Student: What surface of the target does this binder cover?

Tutor: Mostly a set of strands and their adjoining loops on ribosome hibernation promoting factor from Planctomycetota. The patch is rich in acidic side chains, mixed with valines, a methionine and a few basic residues.

Student: Here is the target sequence: MRIEVTGKHVELTDAIVEYARAKCEKLTRFYDGLMEIECVLDKAAHNEFTAEIVCDVVKHENFVVNARGPDVYACIDQAEDRMARRLRDFKEKLRDNRR

And here is the starting design, a helical minibinder of 94 residues: PSLPVRILFEFRETMKRSAEAKRAFYAAASEEQLASLRLFFRHMREFARDTGRPVETEEEMQEFFDSLPAEDQAELERLAEFLREFLAELRAAQ

Computed backbone of the complex, before any changes:
Amino acid sequence: MRIEVTGKHVELTDAIVEYARAKCEKLTRFYDGLMEIECVLDKAAHNEFTAEIVCDVVKHENFVVNARGPDVYACIDQAEDRMARRLRDFKEKLRDNRR
Amino acid sequence: PSLPVRILFEFRETMKRSAEAKRAFYAAASEEQLASLRLFFRHMREFARDTGRPVETEEEMQEFFDSLPAEDQAELERLAEFLREFLAELRAAQ
Repeated sequence: MRIEVTGKHVELTDAIVEYARAKCEKLTRFYDGLMEIECVLDKAAHNEFTAEIVCDVVKHENFVVNARGPDVYACIDQAEDRMARRLRDFKEKLRDNRR
Repeated sequence: PSLPVRILFEFRETMKRSAEAKRAFYAAASEEQLASLRLFFRHMREFARDTGRPVETEEEMQEFFDSLPAEDQAELERLAEFLREFLAELRAAQ
């Protein structure tokens, strides 16, 4: 699976990159039409982090979710959870439309 | 709208409609071309967020494109050259 982890106003440690990659890899369990996953990590003022996960999927425009908070690992977790829900819901819609 | 903008718009619309076309694109694109595509979509998301105006029409895509630094415009023009050939090949295969 093609997974890209990008840091904007934040220096990414190997630990953060590996955590983000591992969490994003789990998204493949929810839909086999994933073409690429990008995780963009950013730090705003006052120690606020954001995690944005972008999934390029077949038959749809890209899915985008965001999470923010003081802990970058928690941001990754929340963004992954939100994306997993989006992909599950999309897969269910595709099953219904095939009938 | 300029030729590069029309190509970028057509590509986005085609990828939304066709799983076959999207799979063919990922099979054909280089890593450089994929990076340029990520830049394109990231800039569009940022533009929509910053202005409150999603990019839905060719005219809106021209406005978006014109807002970019010249360096990014040049990168997307190179991407559009590849996409033009890809879309032509896709049409010929049908």

How should I read the trials?

Tutor: Every structure and binding effect here is inferred by computation, not observed. Each trial mutates the parent, the best design so far, and is compared with it.

Student: Could K16L boost the binder's affinity for the target?

Tutor: Yes, it is predicted to, and K16L is carried forward. Lys16, in the binder's first helix, rests against Glu61 in a target loop, and leucine keeps that contact. An uncharged side chain may sit more comfortably on a loop that also carries Lys59, though the retained contact alone doesn't explain the gain.

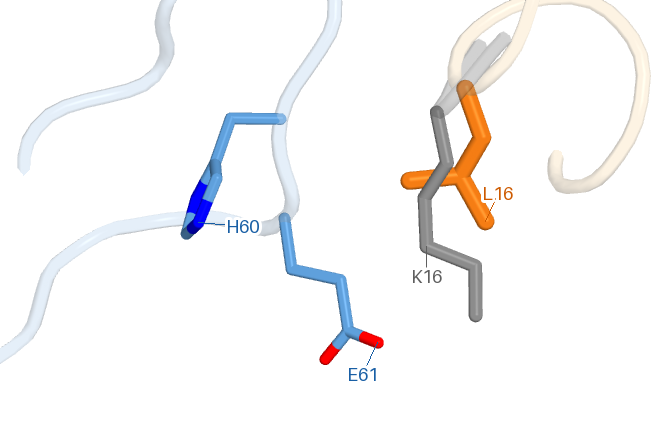
K16L beside target His60 and Glu61, with the old side chain in gray, the new one in orange and target residues in blue. In every panel, a dashed line is a polar contact in that particular model; the text counts only contacts that most of the models share.

Student: How does K22M look for binding?

Tutor: Very poor; predicted binding deteriorates sharply. Lys22, in the binder's second helix, lies against target Met35, Asp56 and Val58, forms a salt bridge with Asp56 and donates a hydrogen bond to the Val57 backbone. With methionine, the binder cannot be placed reliably. Methionine has similar reach but no charged tip, which suggests that the polar bonds matter.

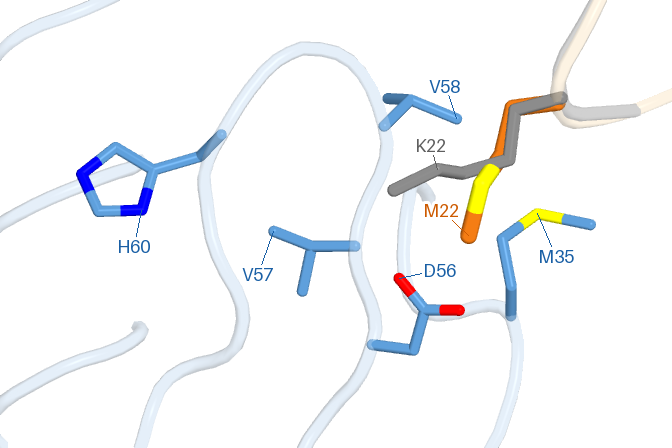
K22M laid onto the parent's pose, with target Met35, Asp56, Val57, Val58 and His60.

Student: Is F41R an improvement or a regression over the parent?

Tutor: A predicted improvement, and it joins the parent. Phe41, in the binder's third helix, only grazes target Asn62. Arginine hydrogen-bonds to that residue and forms salt bridges with target Glu36 and Asp56, so a long, positive side chain seems to make better use of this acidic patch.

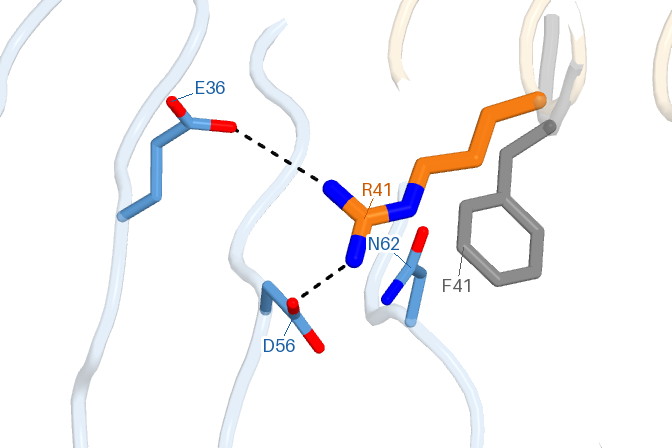
F41R with target Glu36, Asp56 and Asn62.

Student: How does L34R alter the interaction with the target?

Tutor: The modelled interaction is greatly diminished. Binder Leu34, in the third helix, packs against target Arg2. Arginine makes only glancing contact with Arg2 and Glu36, and elsewhere binder Leu16 loses its contact with target His60. Placing a positive charge beside another probably unsettles the fit.

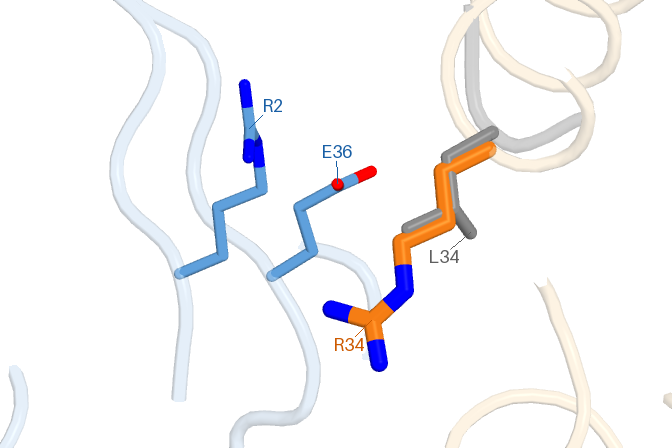
L34R with target Arg2 and Glu36.

Student: Could E46F strengthen binding?

Tutor: No, it is expected to reduce it. Glu46, in the binder's third helix, forms a salt bridge with target Lys8, which phenylalanine hardly reaches. The ring apparently offers too little packing to replace the charge pair.

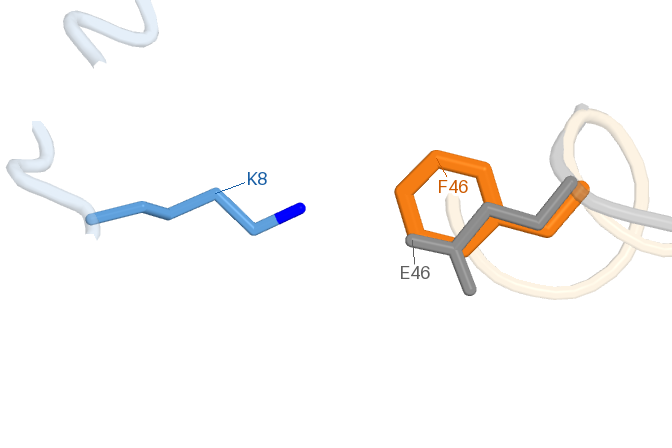
E46F with target Lys8.

Student: What is the outlook for R23N?

Tutor: Poor, with a large drop in computed binding. Binder Arg23, in the second helix, lies across target Met35 and Val58, whereas the asparagine variant finds no dependable pose. Arginine's long hydrocarbon stem can cover nonpolar residues, and asparagine is probably too short and polar to do so.

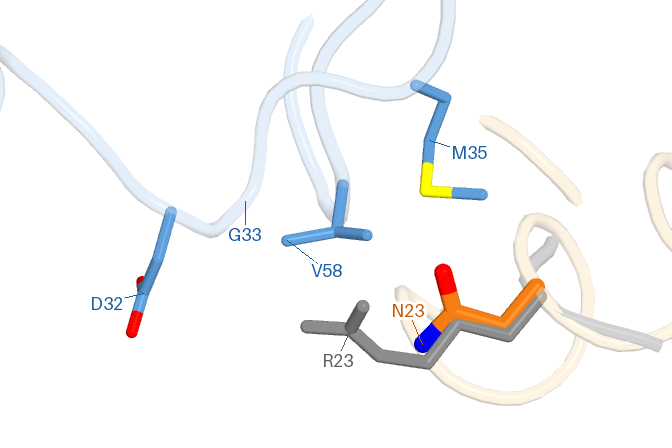
R23N laid onto the parent's pose, with target Asp32, Gly33, Met35 and Val58.

Student: Is R41K a step forward or back?

Tutor: Neither; it is predicted to perform about on par, so the parent keeps Arg41. Lysine preserves the salt bridge to target Asp56 and the hydrogen bond to Asn62, and adds packing against Asn62 while losing the bridge to Glu36. A positive charge within reach of Asp56 may be the main requirement.

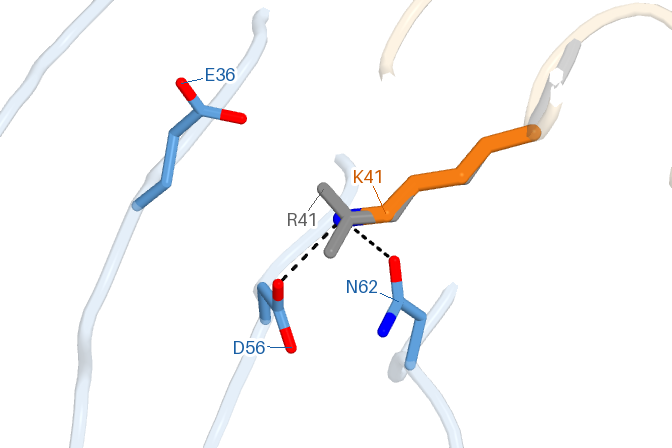
R41K with target Glu36, Asp56 and Asn62.

Student: What does E63A do to the interaction?

Tutor: It leaves the modelled interaction essentially unaltered and is not kept. Position 63 is in the binder's fourth helix, where neither glutamate nor alanine makes lasting contact with the target.

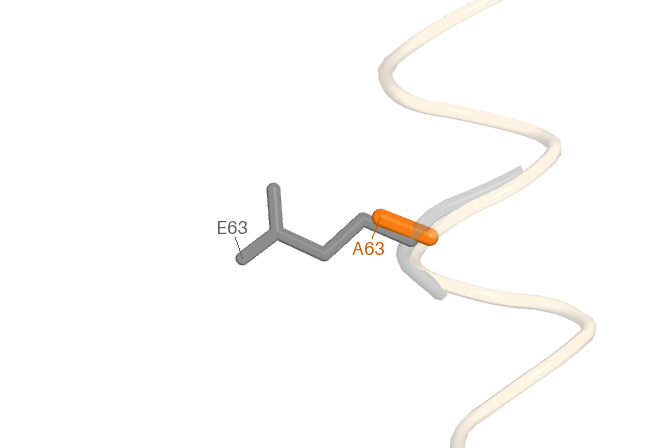
E63A, with no target residue near enough to draw.

Student: Could L8M/A48Q raise affinity?

Tutor: Yes, predicted binding improves, and both mutations enter the parent. Binder position 8 is in the first helix and position 48 in the third, and neither touches the target consistently before or after. The contacts don't explain the gain, and neither mutation can be credited alone.

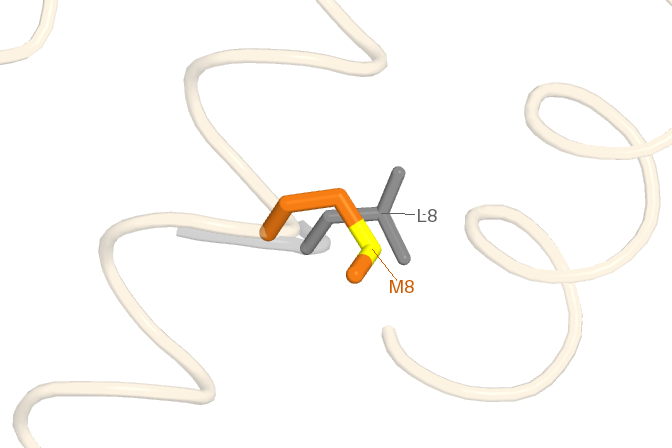
L8M, with no target residue close enough to show.

Student: How does R12P/K22R look?

Tutor: Very poor; computed binding falls steeply. In the parent, Arg12 of the first helix pairs with target Glu61, while Lys22 bonds to target Asp56 and the Val57 backbone. The variant has no trustworthy placement. Proline removes a charge and may disrupt the helix, and arginine's broad tip may not fit where lysine's does. Either or both could be responsible.

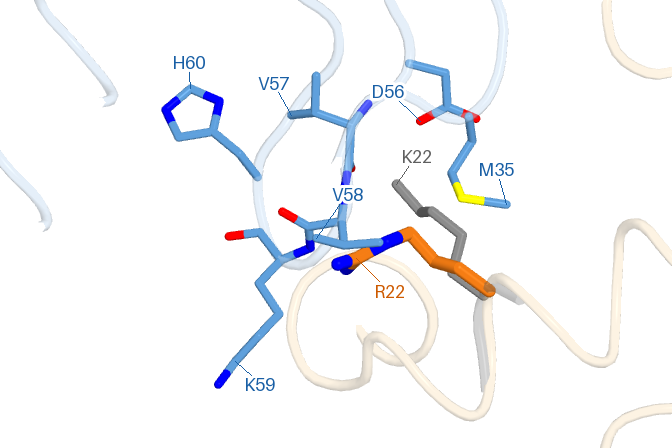
K22R laid onto the parent's pose, with target Met35 and Asp56 through His60.

Student: Is R17E/R38E an improvement or a regression?

Tutor: A large predicted regression. Binder Arg17, in the first helix, merely brushes target Lys59. Binder Arg38, in the third, lies against target Glu4, Glu36 and Glu38, with a salt bridge to Glu36. With both charges reversed, no convincing complex emerges. Repulsion from those glutamates is a plausible cause, although the trial doesn't separate the mutations.

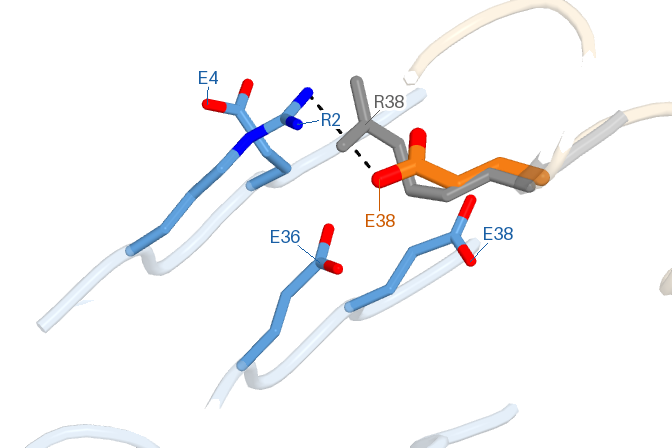
R38E with target Arg2, Glu4, Glu36 and Glu38.

Student: How does K22A change the interaction?

Tutor: It is greatly weakened in the prediction. Alanine only skims target Met35 and Val58, giving up lysine's close packing, its salt bridge to Asp56 and its hydrogen bond to Val57. Taken with the methionine result, this suggests that the position needs both reach and a charged tip.

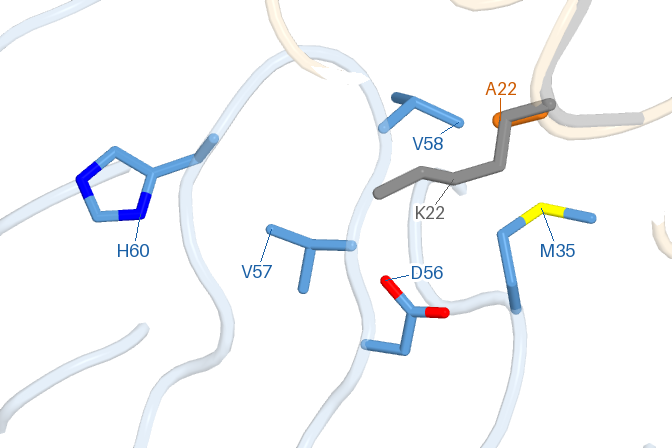
K22A with target Met35, Asp56, Val57, Val58 and His60.

Student: Could I7V boost binding?

Tutor: No, binding is expected to stay roughly level, and the parent retains Ile7. Neither side chain at this first-helix position steadily engages the target, so trimming a carbon seems to matter little.

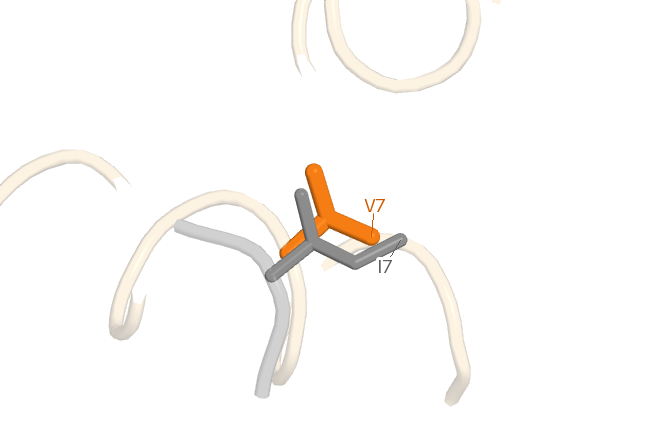
I7V, with no target residue near enough to appear.

Student: How do the prospects look for R12Y/R42D?

Tutor: Poor; modelled binding deteriorates badly. In the parent, Arg12 forms a salt bridge with target Glu61, and Arg42, in the third helix, leans on target Lys8 despite their like charges. The variant adopts a different pose, with Tyr12 against target Arg2 and Glu36, and Asp42 lacking a stable partner. Aspartate might seem a natural match for Lys8, but that pair doesn't form. The loss cannot be assigned to either mutation alone.

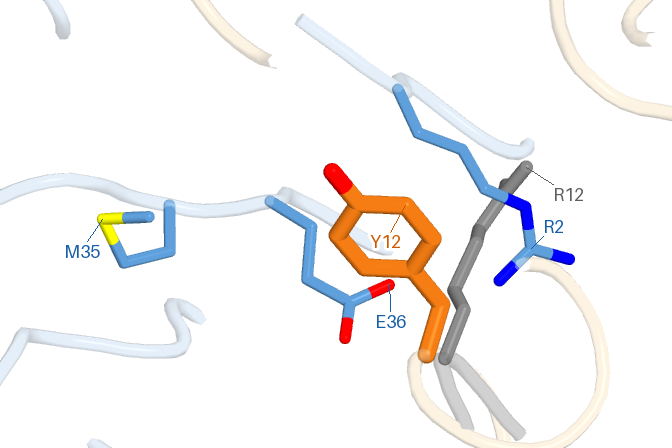
R12Y with the parent laid onto the variant's pose, showing target Arg2, Met35 and Glu36.

Student: Does R23K gain or lose against the parent?

Tutor: Neither; predicted binding is about on par, and Arg23 stays. In this parent it rests on target Met35, and lysine does the same. Unlike asparagine, both offer a long stem and a positive charge, and the contact suggests that the stem is useful.

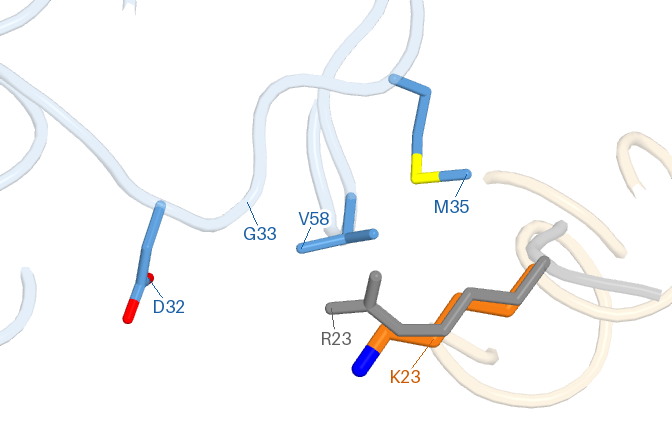
R23K with target Asp32, Gly33, Met35 and Val58.

Student: How does R12M/K22I affect the interaction?

Tutor: The computed interaction is severely diminished, and the binder's placement becomes uncertain. Methionine cannot reproduce Arg12's salt bridge to target Glu61, nor can branched, nonpolar isoleucine make Lys22's bonds to target Asp56 and Val57. This fits the other substitutions at binder position 22, though the share due to position 12 is unknown.

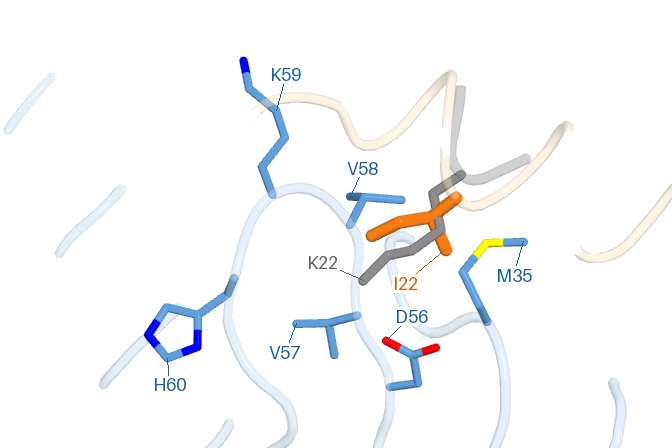
K22I laid onto the parent's pose, with target Met35 and Asp56 through His60.

Student: Which design comes out best overall?

Tutor: The one carrying L8M/K16L/F41R/A48Q. It is predicted to bind far better than the starting design, with a confidently modelled interface. Its sequence is: PSLPVRIMFEFRETMLRSAEAKRAFYAAASEEQLASLRLFRRHMREFQRDTGRPVETEEEMQEFFDSLPAEDQAELERLAEFLREFLAELRAAQ

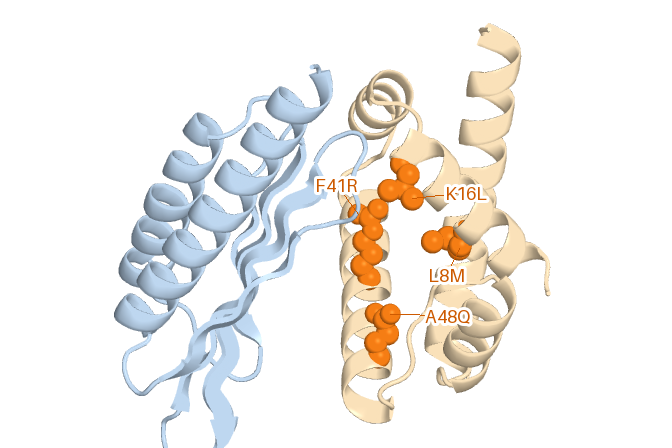
The whole final complex, with the target in pale blue, the binder in pale orange and the side chains that differ from the start as orange spheres.

Student: So what does this target want from a binder?

Tutor: The predictions favor long, positive side chains facing its acidic strands. The clearest case is binder Lys22, whose stem packs against target Met35 and Val58 while its tip bonds to Asp56 and the Val57 backbone. Arginine or lysine at binder position 41 also reaches Asp56, and either serves at position 23 to cover Met35. Binder Arg38 among the target's glutamates and Arg12 beside target Glu61 look worth keeping, though they are mutated only in pairs. Binder Tyr26, Glu31 and Arg45 bond to target Asp56, Arg2 and Glu52, respectively, but no trial tests them.

Elsewhere, the predictions favor different chemistry: binder Leu34 against target Arg2, Glu46 paired with target Lys8, and Leu16 on the target's His60 and Glu61. Binder Met8 and Gln48 are favored as a pair, for reasons the contacts don't reveal. They argue against replacing Lys22, putting a short polar residue at position 23, trading Glu46's charge for a ring, or placing arginine at position 34. Although the surface is largely acidic, each side chain needs to suit the target residues directly across from it.